Fitting an antibody to a bacterial HPr domain

An arginine on one helix of the target, a bacterial HPr domain-containing protein, lies against a tyrosine and a tryptophan of the starting antibody Fv. Around it, the site spreads over helices, strands and loops. Every structure and binding effect described here is computed, not measured.

The target: MVEKEIWVENRLGLHARPAAQVAQLAQKFDGDIILEKDGARVNARDLLALLALDCPQGTRLVLRAIGPQAQEAAAAIFSLFARKFGEK

The starting antibody: VH: QVQLVQSGAEVKKPGASVKVSCRASGYPFDHGYDSWVRQAPGQGLEWMGWIFFILGNTDYSQKLQGRVTMTTDTSTNTVYMELRTLQSDDTAVYYCARDSYEFSGNSIQLGANVWGQGTTVTVSS VL: DVVMTQSPLSLPVTLGQPASISCRSSQSLDTSDGEILINWFQQGPGQSPRRLIYKVSDRDSGVPDRFSGSGSGTDFTLKISRVEAEDVGVYYCMQSDDFPYTFGGGTKVEIK

Structure prediction before any mutation:
């Protein structure tokens, strides 16, 4: 299992475009990938759940990846956040 | 361990297109970002854009928007950069570069920053 | 876009002498987790760039400890404590905090 704090750093936050990228990326890996905001946990594959988290710029999330691909999945998801989904 | 091997030098006429390939070998990883950077003779580095290898989503510099296309072939671990409507000021060495993050337990670190050898593109009439 | 301004443009040095290269960003580059994503690259004559420093001060694998990075806010510095012949080349800072990523204009280090 990998557990790591990540932050939403892009100006528009986790809106539909970045949420879709997260969901698409999560589907590429086996195992569980969970994002948590203030105790609310969502499956990273679930686009509607991601949008419902309501994550503006500056939001702190906890990434949890579980399973045989946990480290690879965590690295990919972290990279997407760290690079602001290709947005300002 | 990871090496990026680019396709060979190209000579083009104004108005043509060029497509440069960049193949990862050694430790192919698909969760990294590939950037393309060019350098005109005697000049500094100019960032052209990037592609997230595993998803294929791209972002390009505004200067090149509409003329550049980056694509991936995940079966061969290759990124392609195509630049269309070439002019003489597109003469440069074109580099691909790859970055990734790596976890060790719960700790994140940057993996190797790897550059291709460069591809010289000459645009002359 | 974040503009990265390097100085000096040319830096002739004597072997064994220290060297210092400045880089200034047009805006603050602080992230929410407090990390600053400033990178330094070295490009030797006829070679591809290579990363020396990331996150302001972290040396990449295999980079000699005579290279050090520092800075905060908008002002960043790369120092070479004792210049060796192999250090000749052009040095670039780059911010990787805000899309699109941007390079400084470069500083040419040469032996006088």
């Amino acid at each position: 299992m990998v557990e790591k704090e990540i932050w939403v750093e892009n100006r528009l936050g986790l809106h539909a475009r970045p949420a879709a990228q997260v969901a698409q990326l999560a589907q590429k890996f086996d195992g569980d990938i969970i994002l948590e905001k203030d105790g609310a946990r969502v499956n990273a594959r679930d686009l509607l759940a991601l949008l419902a988290l309501d994550c503006p710029q500056g939001t702190r999330l906890v990434l949890r990846a579980i399973g045989p691909q946990a480290q690879e999945a965590a690295a990919a998801i972290f990279s997407l956040f760290a690079r602001k989904f290709g947005e300002k | 361990q990871v090496q990026l091997v680019q396709s060979g030098a190209e000579v083009k006429k104004p108005g043509a297109s060029v497509k440069v390939s960049c193949r990862a070998s050694g430790y192919p990883f698909d969760h990294g970002y590939d950037s393309w950077v060019r350098q005109a003779p005697g000049q500094g580095l100019e960032w052209m854009g990037w592609i997230f290898f595993i998803l294929g989503n791209t972002d390009y510099s505004q200067k090149l928007q509409g003329r550049v296309t980056m694509t991936t072939d995940t079966s061969t671990n290759t990124v392609y950069m195509e630049l269309r409507t070439l002019q003489s000021d597109d003469t440069a060495v074109y580099y691909c570069a790859r970055d990734s993050y790596e976890f060790s337990g719960n700790s994140i670190q940057l993996g190797a920053n790897v550059w291709g050898q460069g591809t010289t593109v000459t645009v002359s009439s | 876009d974040v503009v990265m301004t390097q100085s000096p443009l040319s830096l002739p040095v004597t072997l064994g002498q220290p060297a210092s290269i400045s880089c200034r960003s047009s805006q603050s580059l602080d992230t929410s987790d407090g990390e600053i994503l400033i990178n330094w690259f070295q490009q030797g004559p006829g070679q591809s760039p290579r990363r020396l420093i990331y996150k302001v001060s972290d040396r990449d694998s295999g980079v000699p400890d005579r290279f050090s990075g520092s800075g905060s806010g908008t002002d960043f510095t790369l120092k070479i404590s004792r210049v060796e012949a192999e250090d000749v080349g052009v040095y670039y800072c780059m911010q990787s905090d805000d899309f699109p990523y941007t390079f400084g204009g470069g500083t040419k280090v040469e032996i006088k």

Numbering is sequential along each chain. Antibody residues carry VH or VL, and all others belong to the target. Each mutant is built from, and compared with, the best design so far, called the reference.

Were the antibody to carry VH H31V/VL F99T, how would it fare? Likely better, and it becomes the reference. In CDR-H1, histidine meets only A76, whereas valine lies along E72, A75 and A76, plausibly suiting the small, nonpolar alanines. In CDR-L3, threonine loses a backbone hydrogen bond to K88. Elsewhere, VH Y101 gains a hydrogen bond to S79, and VH N106 a backbone bond to E3. Neither swap can be credited alone.

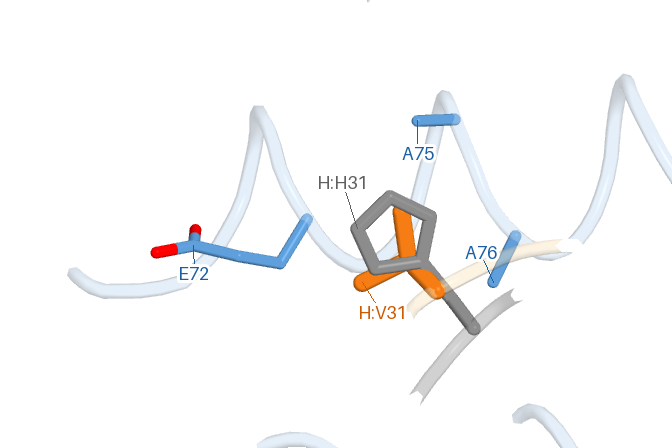
VH H31V beside E72, A75 and A76, with the old side chain gray, the new one orange and target residues blue. Throughout, dashed lines are the polar contacts of just the one model drawn; the text counts only contacts that most of the models share.

Will VH Y33P/VL T31F let the antibody engage more strongly? No, weaker binding is predicted. Proline gives up the CDR-H1 tyrosine's contacts with S79 and R83. In CDR-L1, threonine only grazes E9 and phenylalanine finds no lasting partner, while neighbouring VL S32 loses its hydrogen bonds to E9. Either swap could be responsible.

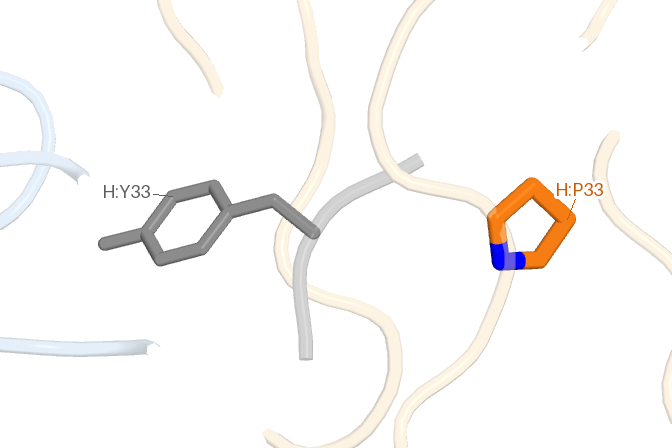
VH Y33P, with the old antibody laid onto the new pose and no target residue close enough to draw.

Should VH N106D go into an affinity-maturation round? It is optional: predicted binding seems unaffected, so the reference stays. This CDR-H3 position bonds to E3 backbone to backbone, which aspartate does as well as asparagine. An added contact with M1 brings no evident benefit.

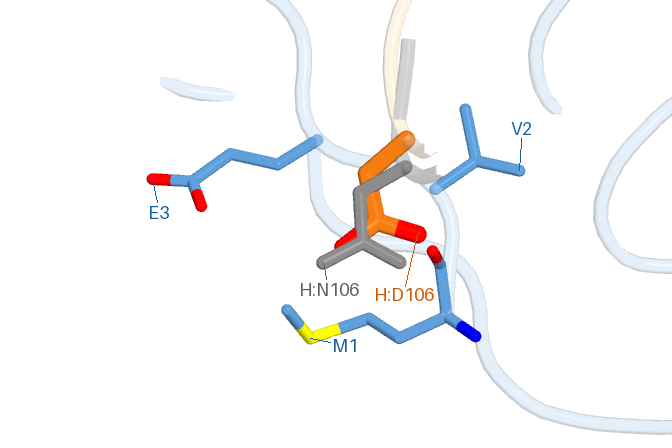
VH N106D beside M1, V2 and E3.

Following VH F52W, how does the antibody compare with the reference? It is predicted to bind worse. The CDR-H2 phenylalanine rests against L25 and L80, while tryptophan keeps L80 but trades L25 for S79 and R83. VH L55 and VH N57 also lose contacts with Q21, suggesting that the larger ring displaces the loop.

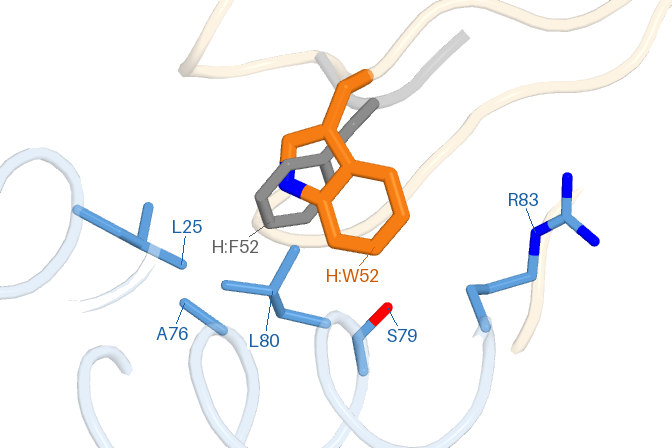
VH F52W among L25, A76, S79, L80 and R83.

What is the effect of VH V31F? Unfavourable: modelled binding suffers. Phenylalanine touches E72, A75 and A76 just as valine does, and VH Y33 even gains L80. The contacts do not explain the decline, though a large ring may sit less comfortably against this helix.

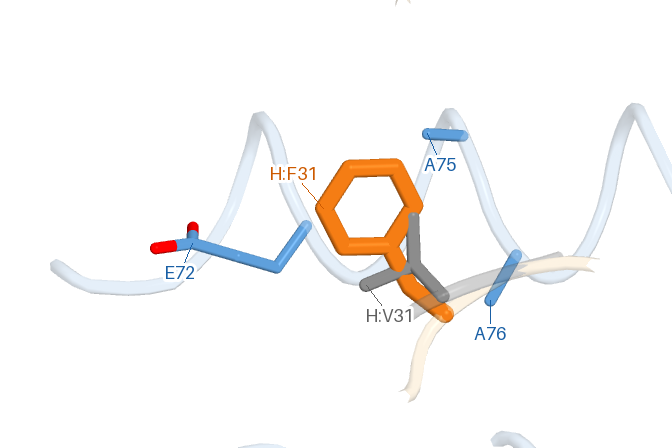
VH V31F beside E72, A75 and A76.

Where does the VH F103I mutant land relative to the reference? Below it, by prediction. The CDR-H3 ring lies against Q71 and A75, whereas isoleucine exchanges A75 for V2. The hydrogen bond from VH Y101 to S79 also goes. A flat ring may fit here better than a branched chain.

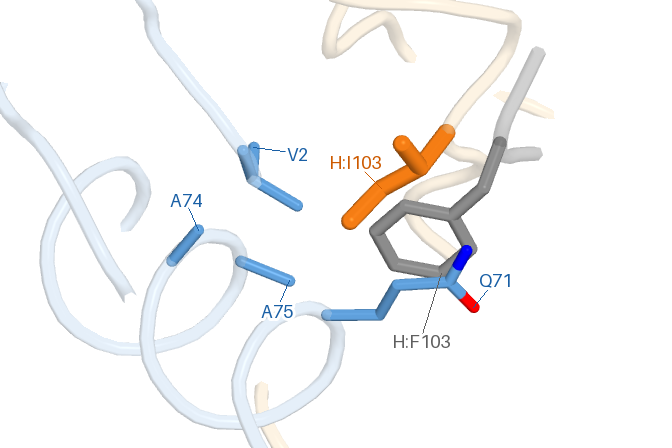
VH F103I among V2, Q71, A74 and A75.

How would an antibody carrying VH L55H/G105D fare? Likely far worse. In the reference, the CDR-H2 leucine covers Q21, Q24 and L25, and the CDR-H3 glycine just brushes M1. The mutant cannot be placed reliably on the target, so its contacts are unknown. A polar ring replacing leucine could be at fault, as could a charge replacing flexible glycine.

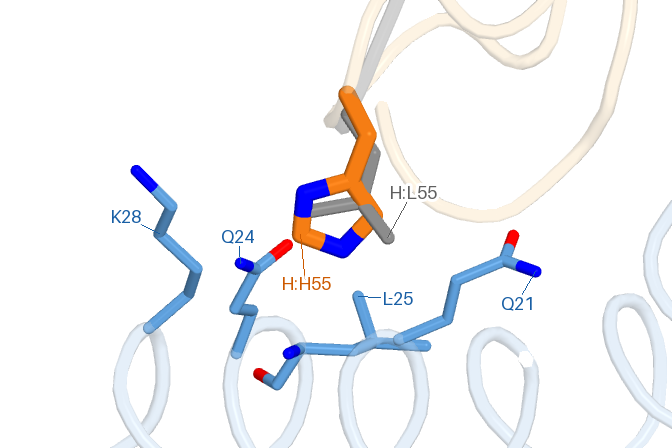
VH L55H, with the mutant laid onto the earlier design's pose beside Q21, Q24, L25 and K28.

Will VH Y33F strengthen the hold on the target? No, it is expected to bind about as strongly, and the swap is not kept. Phenylalanine preserves tyrosine's contacts with S79 and R83, which suggests that the ring matters more than the hydroxyl in this reference.

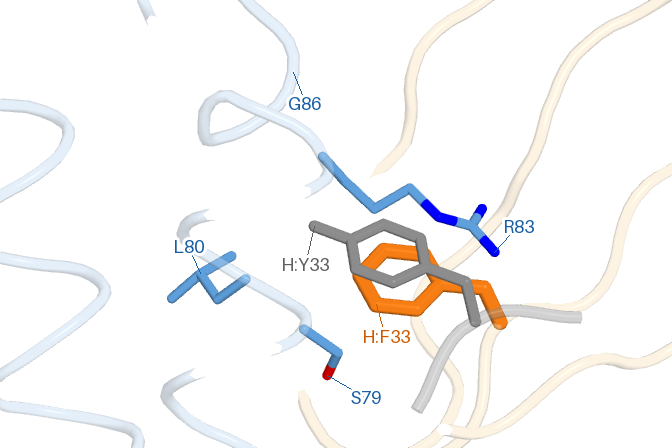
VH Y33F beside S79, L80, R83 and G86.

Does VH L55F belong in an affinity-maturation round? No, it seems to undermine predicted binding severely. Phenylalanine retains Q21, Q24 and L25 and adds L80, but VH F52 and VH I54 both lose L25. The ring probably crowds its neighbours off this hydrophobic patch, so its own extra contact is misleading.

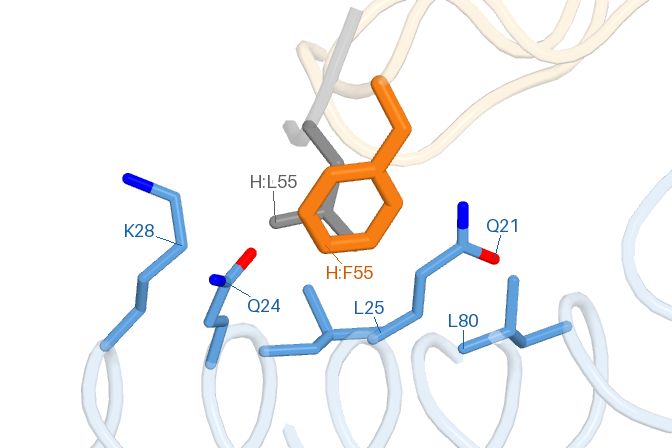
VH L55F among Q21, Q24, L25, K28 and L80.

After VH F103L/VL T31L, how does binding compare? It is computed to be worse. Like isoleucine, leucine at VH 103 touches V2 and Q71 but misses A75, and CDR-H3 hydrogen bonds to S79 and E3 disappear. The VL leucine makes fuller contact with E9 than threonine does, but cannot complement its charge. The result fits a preference for a ring at VH 103 without isolating it.

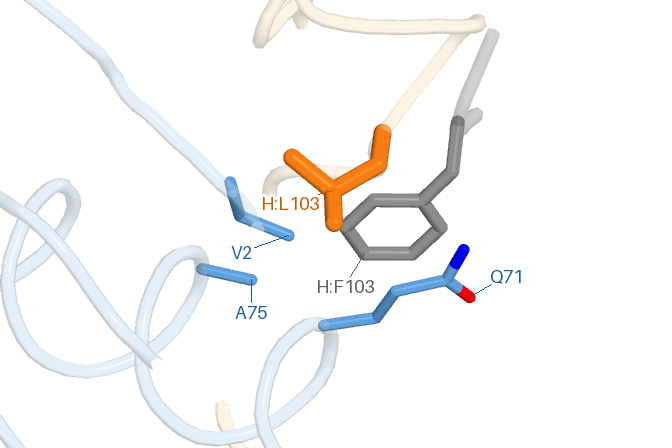
VH F103L beside V2, Q71 and A75.

How is the effect of VH D99Q/I108R best described? As unfavourable, with predicted binding reduced. Both swaps lie in CDR-H3. Neutral glutamine forfeits aspartate's salt bridge to R83. Arginine abandons isoleucine's contacts with K4, A74 and F78 and merely skims E5 and W7. Losing either the charge pair or the nonpolar fit could explain the drop.

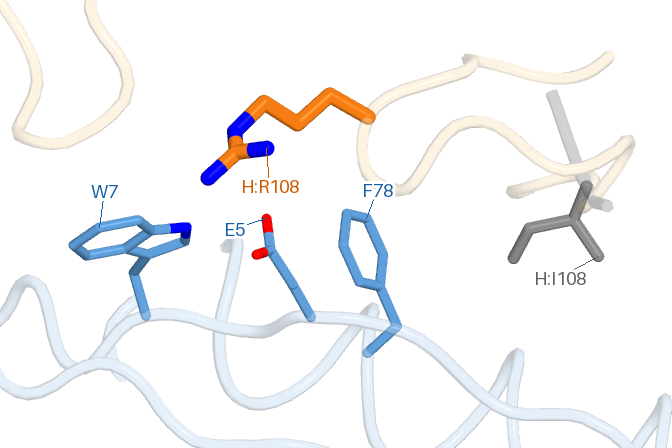
VH I108R near E5, W7 and F78, with the old antibody laid onto the new pose.

Where does VH N57L land? Above the reference in predicted binding, so it is carried forward. The CDR-H2 asparagine hydrogen-bonds to Q21, while leucine simply leans against it. VH W50 and VH D59 gain contact with G86, and VH V31 with the target's F29. With L80 and F85 nearby, nonpolar surface may be worth more here than the lost bond.

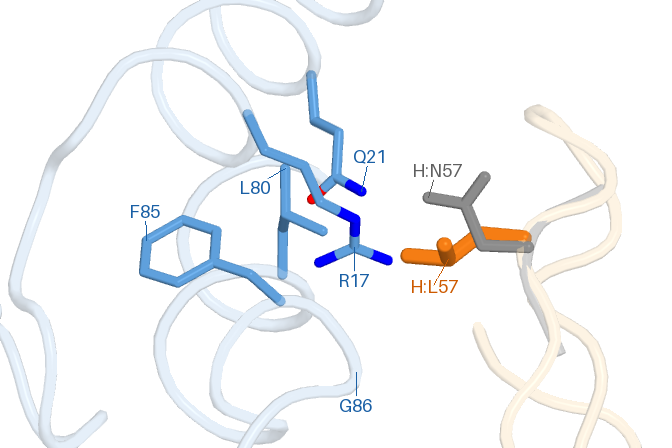
VH N57L among R17, Q21, L80, F85 and G86.

Were the antibody to carry VH I108Y, how would it do? Likely better, making this the new reference. Tyrosine meets K4 and F78 just as isoleucine does, so the contacts alone do not explain the gain. Its ring may fit more closely against aromatic F78 and the lysine's hydrocarbon stem.

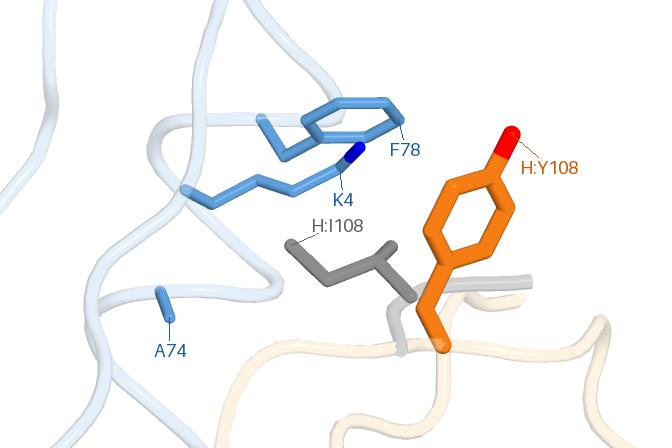
VH I108Y beside K4, A74 and F78.

Will VL Y101F let the antibody engage more strongly? No, much less strongly, according to the prediction. Either CDR-L3 ring makes only glancing contact with R83. Other residues gain bonds to that arginine, while VH V31 loses the target's F29, VH W50 loses G86 and VH L57 loses F85. Direct contacts cannot account for so large a fall; the hydroxyl may help position the surrounding loops.

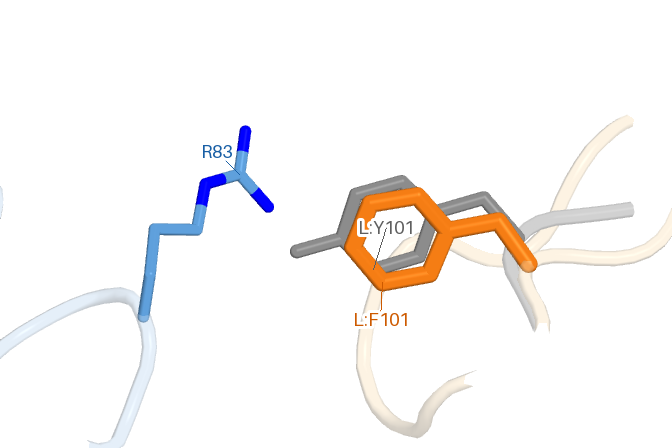
VL Y101F beside R83.

Should VL D97E enter an affinity-maturation round? It is optional, since modelled binding seems unchanged, and the reference stands. This CDR-L3 position bonds to K84 through its backbone, and the longer glutamate preserves both that bond and the negative charge.

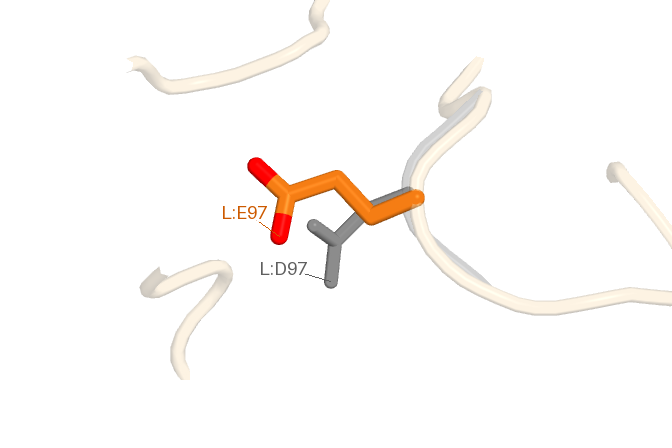
VL D97E, with no target residue close enough to draw.

Following VH F52I/VL S32R, how does the antibody compare? It is predicted to bind better, and both swaps are kept. Isoleucine retains L80 but gives up phenylalanine's contacts with L25, A76 and S79. In CDR-L1, arginine keeps serine's W7 contact and backbone bond to E9, replaces the other hydrogen bond to E9 with a salt bridge, and extends to Q57 and G58. Charge pairing is a plausible source of the gain, but neither swap is tested alone.

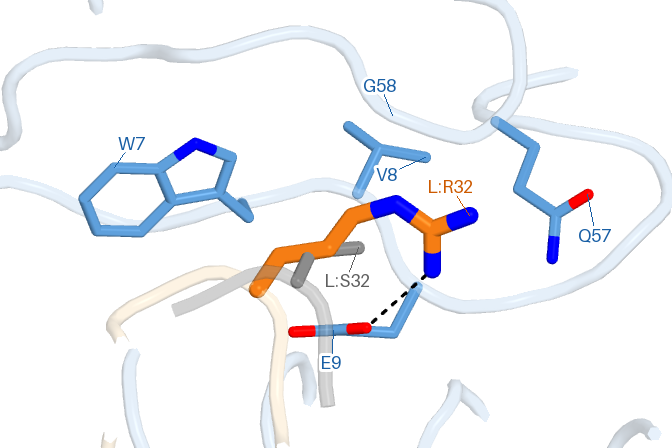
VL S32R among W7, V8, E9, Q57 and G58.

What effect does VH N106D/VL T31S have? An unfavourable one on predicted binding. In this reference, VH N106 hydrogen-bonds to K4 and E5, whereas aspartate only brushes E3 and K4, perhaps repelled by the glutamates. Serine, like threonine, hardly reaches E9, yet VL R32 loses its salt bridge and backbone bond there. The once neutral VH swap may matter in this new setting, though the VL swap could also be responsible.

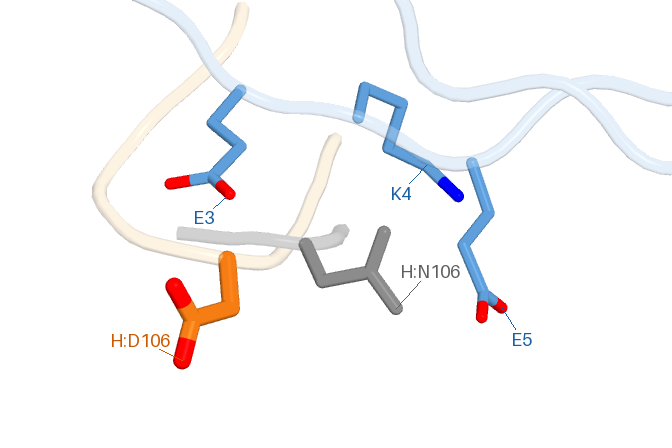
VH N106D beside E3, K4 and E5.

Which design is best overall? The one carrying VH H31V/F52I/N57L/I108Y and VL S32R/F99T. It is predicted to bind far better than the start, and its interface is modelled with confidence.

Its sequence: VH: QVQLVQSGAEVKKPGASVKVSCRASGYPFDVGYDSWVRQAPGQGLEWMGWIIFILGLTDYSQKLQGRVTMTTDTSTNTVYMELRTLQSDDTAVYYCARDSYEFSGNSYQLGANVWGQGTTVTVSS VL: DVVMTQSPLSLPVTLGQPASISCRSSQSLDTRDGEILINWFQQGPGQSPRRLIYKVSDRDSGVPDRFSGSGSGTDFTLKISRVEAEDVGVYYCMQSDDTPYTFGGGTKVEIK

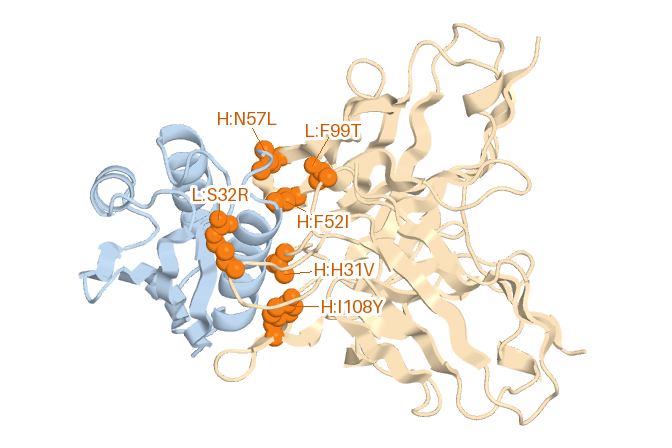
The whole final complex, with the target pale blue, the antibody pale orange and side chains that differ from the start as orange spheres.

What does this target want from a binder? Over the helical patch around Q21, L25 and L80, the predictions favour medium-sized aliphatic side chains: isoleucines at VH 52 and 54, and leucines at VH 55 and 57. They favour compact valine at VH 31, and aromatic rings at VH 33 against R83 and at VH 103 and 108 around A75 and F78, where VH Y101 also sits. At the polar edge, the favoured design pairs VL R32 with E9 and VH N106 with E5.

The predictions argue against bulkier rings at VH 31, 52 and 55, against aliphatic replacements at VH 103, and strongly against removing the hydroxyl of VL Y101. With less certainty, because these swaps come in pairs, they also disfavour proline at VH 33, arginine at VH 108, losing the charge at VH 99, and an acid at VH 106 once that position faces E5.